Nanobody design against a DUF6922 domain

A loop tryptophan was the most distinctive residue of the binding site on this target, a DUF6922 domain-containing protein from the Patescibacteria group. Nothing here was measured: all structures and effects on binding were predicted.

Target sequence: MNKIKEKQNFKKTFPRIPENWQGILWSCNIKKLDWEKDKNYIIHQVLMYGDLNDIALLFKIYSKKEMREVFKKKPMKIYTPQTFNFIKKIILGIRDKSLSPEKYVKTLY

Starting nanobody: QVQLQESGGGLVQPGGSLRLSCAASGFTVSDYSMGWFRQAPGKEREFVAASFKIDGELNYADSVKGRFTISTDNAKNTVYLQMNSLNSGDTAVYYCAAQRVTLRGGSYVPLMQYWGQGTQVTVSS

Numbering ran sequentially along each chain, with no antibody scheme. Binder residues F37, F47, A97, Q99 and Q113 surrounded the tryptophan, target W26. Each mutant was made from the current lead, initially the starting nanobody, and compared with it.

Mutant 1. G35K and F52Y were made together. Binder G35 in CDR1 grazed target W26, and F52 in CDR2 lay against target Q22 and W26 through N29. The predicted effect on binding was strongly detrimental. No reliable complex emerged, possibly because a long, charged lysine could not fit beside W26, though the tyrosine may have contributed.

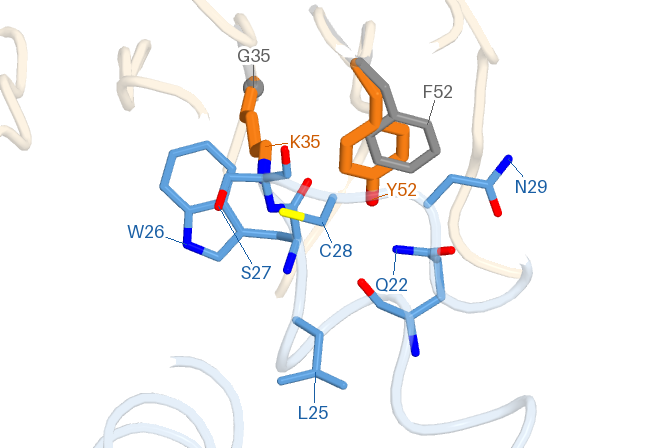
F52Y and G35K overlaid on the earlier pose near target Q22 and L25 through N29, with old side chains gray, new ones orange and target residues blue. These views use one predicted model apiece and draw its polar contacts as dashes; the description keeps to bonds found in a majority of the models.

Mutant 2. F52I alone replaced the same CDR2 ring. Predicted binding to the target after this change: improved. Isoleucine kept target S27, C28 and N29 but gave up Q22 and W26, suggesting that a compact, branched side chain fitted this loop better. F52I entered the current lead.

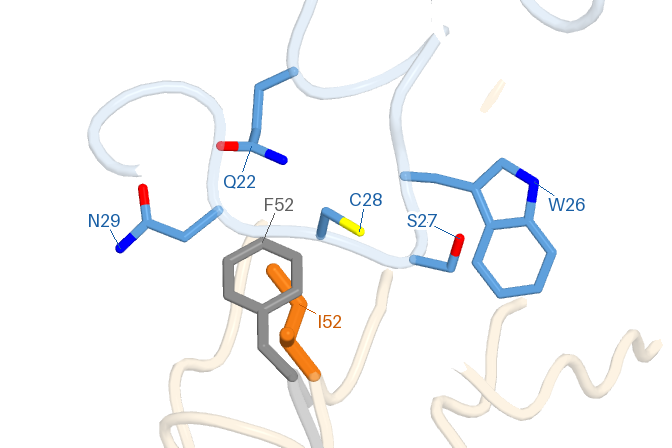
F52I beside target Q22 and W26 through N29.

Mutant 3. L111G and Y114F altered CDR3 residues that had no persistent contact with the target. Our calculations indicated that the pair favored complex formation. Neither new residue made a steady contact, so the interface did not explain the gain. Both changes were carried forward.

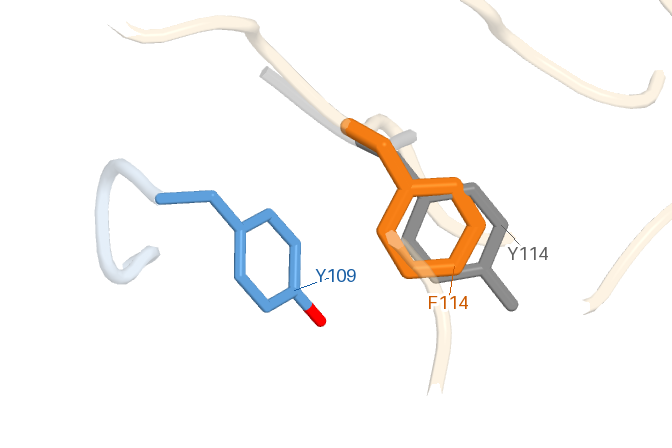
Y114F with target Y109.

Mutant 4. Y108S removed a CDR3 ring that rested against target C28, K32, L33 and D38. The modelled effect on binding was detrimental. Serine kept only the hydrogen bond from its backbone to D38, so the ring's packing probably mattered.

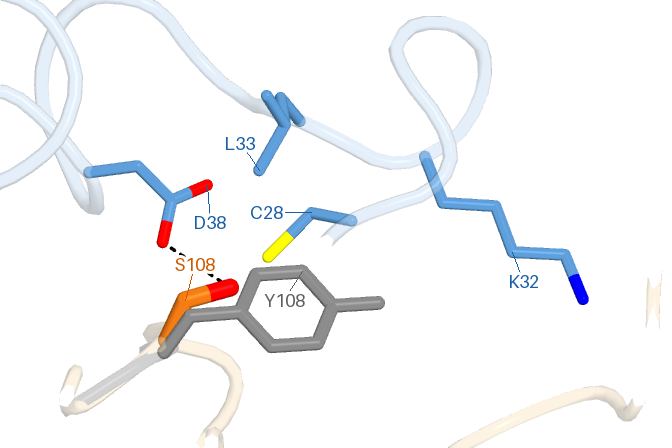
Y108S with target C28, K32, L33 and D38.

Mutant 5. D55Q, E57T and Y108D were combined. In CDR2, D55 and E57 hydrogen-bonded to target N29, and D55 formed a salt bridge with target K32; Y108 covered the patch just described. Predicted binding after these changes: greatly reduced. Q55 bonded to the N29 backbone but lost the salt bridge, T57 only brushed N29, and D108 had no lasting contact. Binder S107 also lost its hydrogen bond to target K37. An acid in place of the ring near target D38 was a plausible cause, but was not isolated.

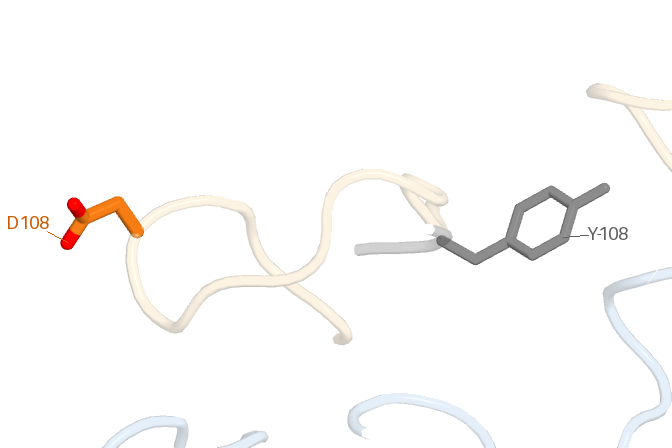
Y108D with the old binder overlaid on the new pose and no target residue near enough to draw.

Mutant 6. I52F and F114Y restored two starting residues. I52 touched target S27 through N29, while F114 had no steady partner. Our calculations indicated that the pair disfavored complex formation. F52 regained target Q22 and Y114 made no steady contact. The result agreed with mutant 2, although the two changes could not be separated.

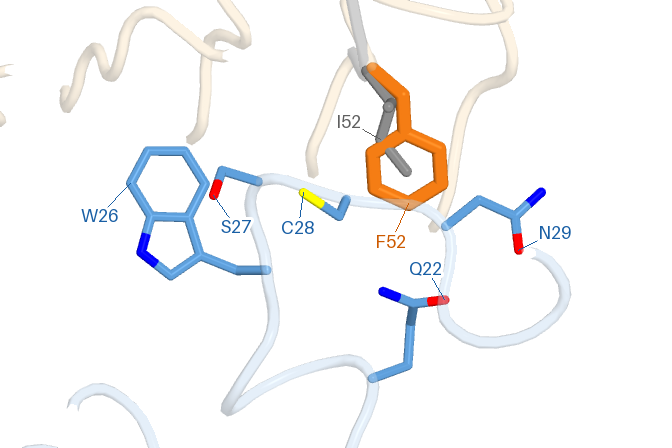
I52F beside target Q22 and W26 through N29.

Mutant 7. S33A removed the hydroxyl of a CDR1 serine that touched target S27 and hydrogen-bonded to its backbone. The predicted effect on binding was strongly detrimental. Alanine still touched S27 but lacked the bond. CDR2 contacts also shifted: binder K53 and I54 reached target N29, while D55 lost its polar links to N29 and K32. The hydroxyl probably held this loop in register.

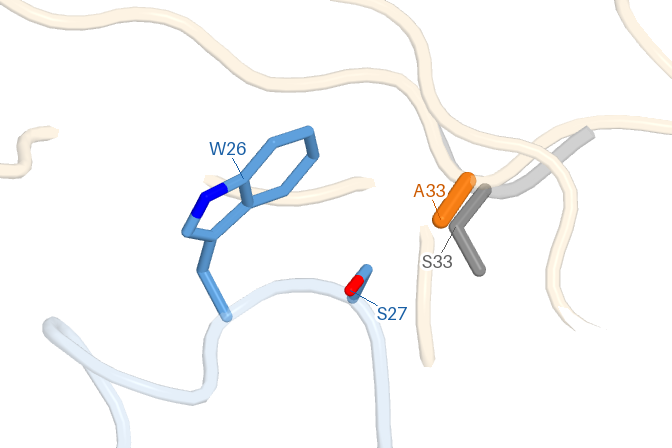
S33A with target W26 and S27.

Mutant 8. G35R and F114L changed the glycine at the edge of target W26 and a CDR3 residue without steady contacts. Predicted binding after the pair: greatly reduced. The complex could not be modelled with confidence. As in mutant 1, a long cation beside W26 was the suspect, though it was not tested alone.

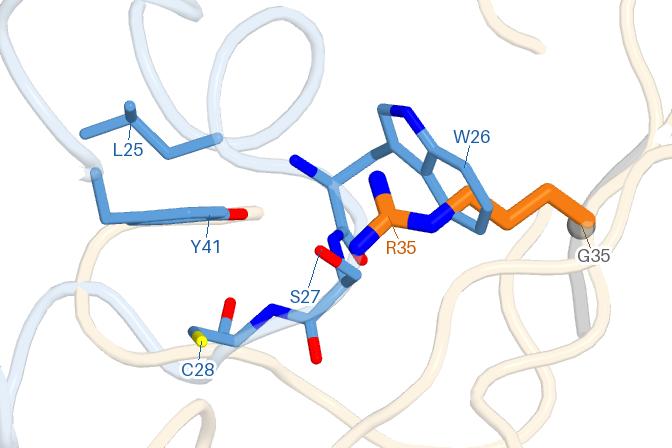
G35R overlaid on the earlier pose near target L25 through C28 and Y41.

Mutant 9. A98F enlarged a residue at the base of CDR3 that only skimmed target W26. Our calculations indicated that it favored complex formation. F98 still only skimmed W26, but binder L4 now met target Y109, and binder W115 and Q117 formed backbone hydrogen bonds with that residue. The ring may have acted indirectly, shaping the surface that received the target's C-terminus. A98F joined the current lead.

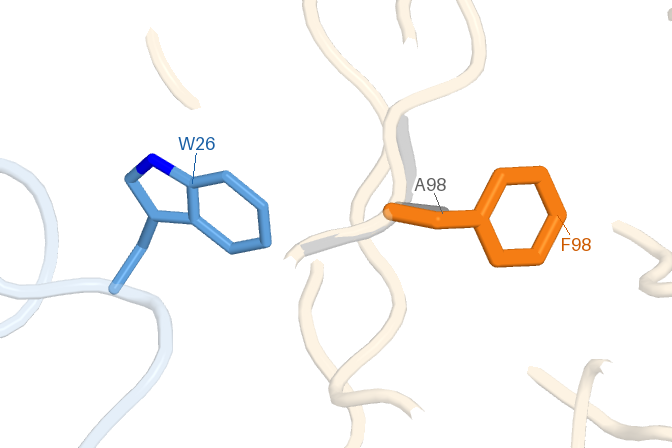
A98F near target W26.

Mutant 10. Y108Q replaced the ring lying on target C28, K32, L33 and D38. The computed effect on binding was detrimental. Glutamine reached only C28, and binder S107 lost target K37. Like serine, a flexible polar side chain apparently could not replace the broad aromatic face.

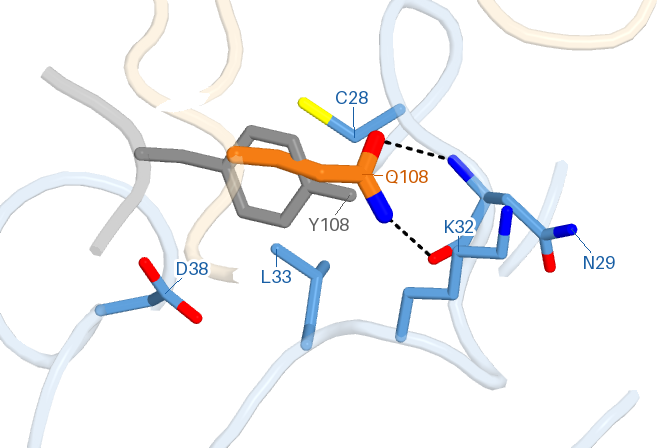
Y108Q with target C28, N29, K32, L33 and D38.

Mutant 11. F98V shrank the ring that lightly touched target W26. Predicted binding after this change: greatly reduced. Valine touched W26 just as lightly, but binder V2, L4 and F114 all lost target Y109. This supported an indirect role for F98 in holding the target's tail.

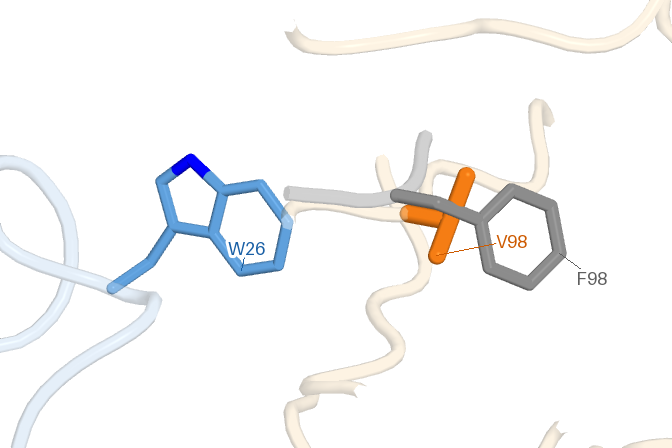
F98V near target W26.

Mutant 12. S33Y replaced the serine bonded to the backbone of target S27. Our calculations indicated that it strongly disfavored complex formation. Tyrosine lay against S27 without the hydrogen bond, and S27 exchanged its contact with binder I52 for one with V101. Together with S33A, this suggested that the position needed a hydroxyl on a short side chain.

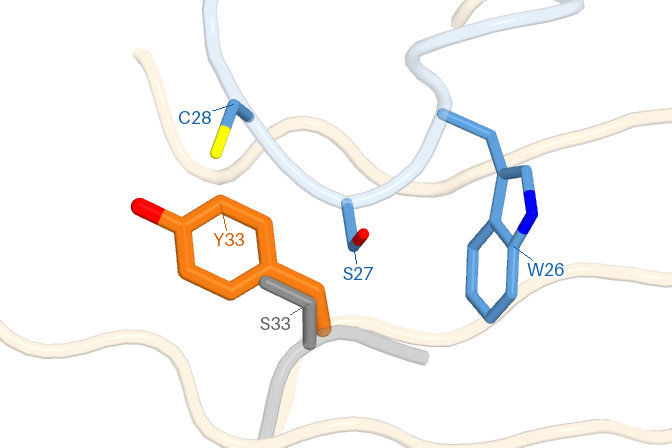
S33Y with target W26, S27 and C28.

Mutant 13. D55E, F98Y and S107L were combined. D55 bonded to target N29 and K32, F98 grazed target W26, and S107 touched target K37. The predicted effect on binding was strongly detrimental. E55 kept its neighbors but lost the polar bonds, while Y98 and L107 touched the same residues as before. Binder V2 and L4 again lost target Y109, which hinted at position 98 without proving it responsible.

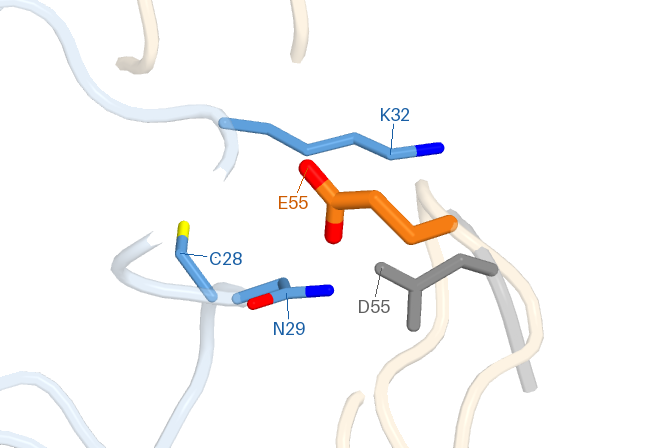
D55E with target C28, N29 and K32.

Mutant 14. V29I, G35V and P110I were made together. In CDR1, V29 had no steady contact and G35 grazed target W26; in CDR3, P110 lay against target Y41 and M76. Predicted binding after these changes: improved. I29 made no steady contact, V35 packed against W26, and I110 kept only Y41. Binder F37 gained target Y49, while A97 lost W26 and Y108 lost D38. Valine may have filled a small gap beside the tryptophan, but no change could be credited alone. All three entered the current lead.

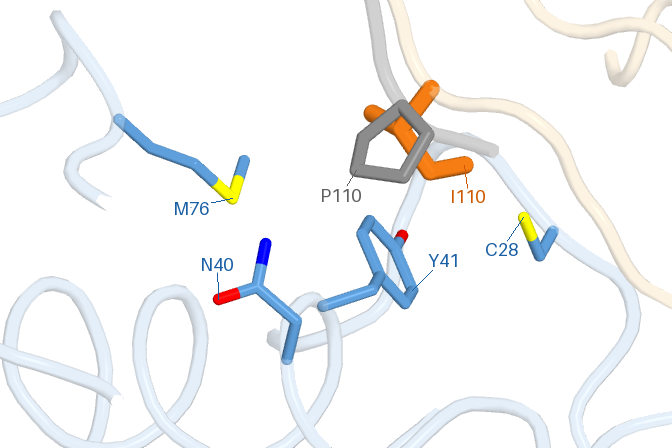
P110I with target C28, N40, Y41 and M76.

Mutant 15. I52V trimmed the side chain touching target S27, C28 and N29. Our calculations indicated that it was about neutral toward complex formation. Valine lost only N29, so that contact seemed dispensable. The current lead kept isoleucine.

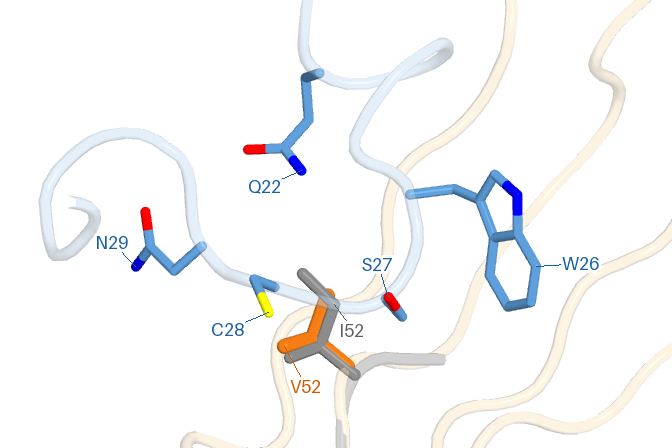
I52V beside target Q22 and W26 through N29.

Mutant 16. V35Y, A50E and Y108D were combined. V35 pressed on target W26, A50 in CDR2 brushed it, and Y108 covered target C28, K32 and L33. The predicted effect on binding was strongly detrimental. No dependable pose was found. Crowding or charge beside W26, or loss of the ring at 108, could each have been responsible.

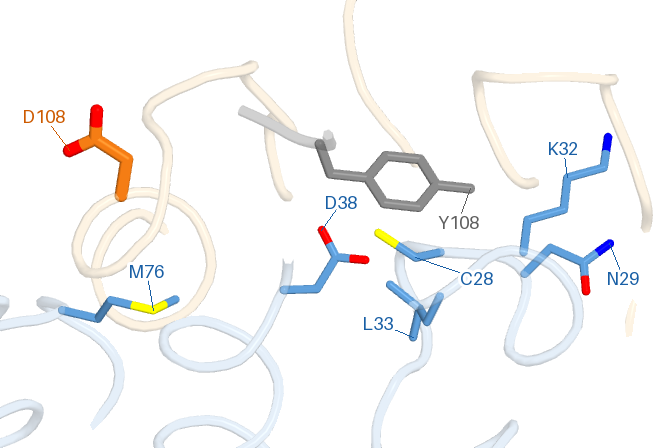
Y108D overlaid on the earlier pose near target C28, N29, K32, L33, D38 and M76.

Mutant 17. D55Y replaced the aspartate that hydrogen-bonded to target N29 and paired with target K32. Predicted binding after this change: essentially unchanged. Tyrosine leaned on K32 without either bond, while binder Y108 gained a hydrogen bond to the N29 backbone and I110 reached target C28. These contacts may have compensated, so the salt bridge appeared replaceable. The current lead kept aspartate.

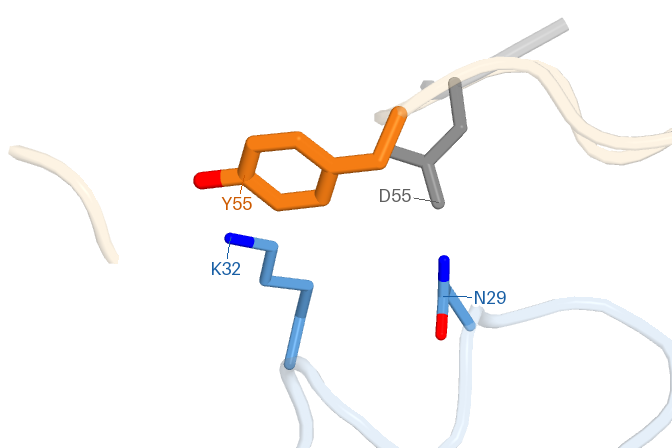
D55Y with target N29 and K32.

The best design was mutant 14, which carried V29I, G35V, F52I, A98F, P110I, L111G and Y114F. It was predicted to bind far better than the starting nanobody, with a confidently modelled interface.

Final nanobody: QVQLQESGGGLVQPGGSLRLSCAASGFTISDYSMVWFRQAPGKEREFVAASIKIDGELNYADSVKGRFTISTDNAKNTVYLQMNSLNSGDTAVYYCAFQRVTLRGGSYVIGMQFWGQGTQVTVSS

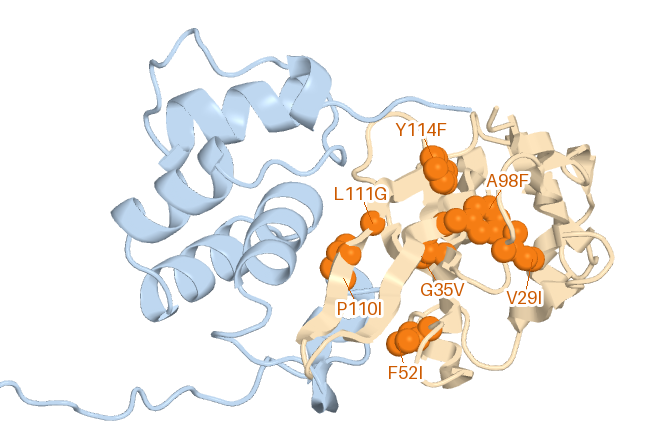
The final complex, with the target pale blue, the binder pale orange and side chains differing from the start as orange spheres.

The predictions favored a snug, largely nonpolar pocket for target W26, lined by binder V35, F37, F47, Q99 and Q113. Along target S27 through N29, they favored serine at binder 33 for its backbone hydrogen bond, and isoleucine or valine at 52. Tyrosine at 108 best covered target C28, K32 and L33. Phenylalanine at 98 appeared to help the framework hold target Y109, and position 55 accepted either aspartate or tyrosine.

The predictions argued against replacing S33, against smaller polar residues at 108, and against valine at 98. Bulky or charged residues at 35 also looked best avoided, although they were only tried alongside other changes.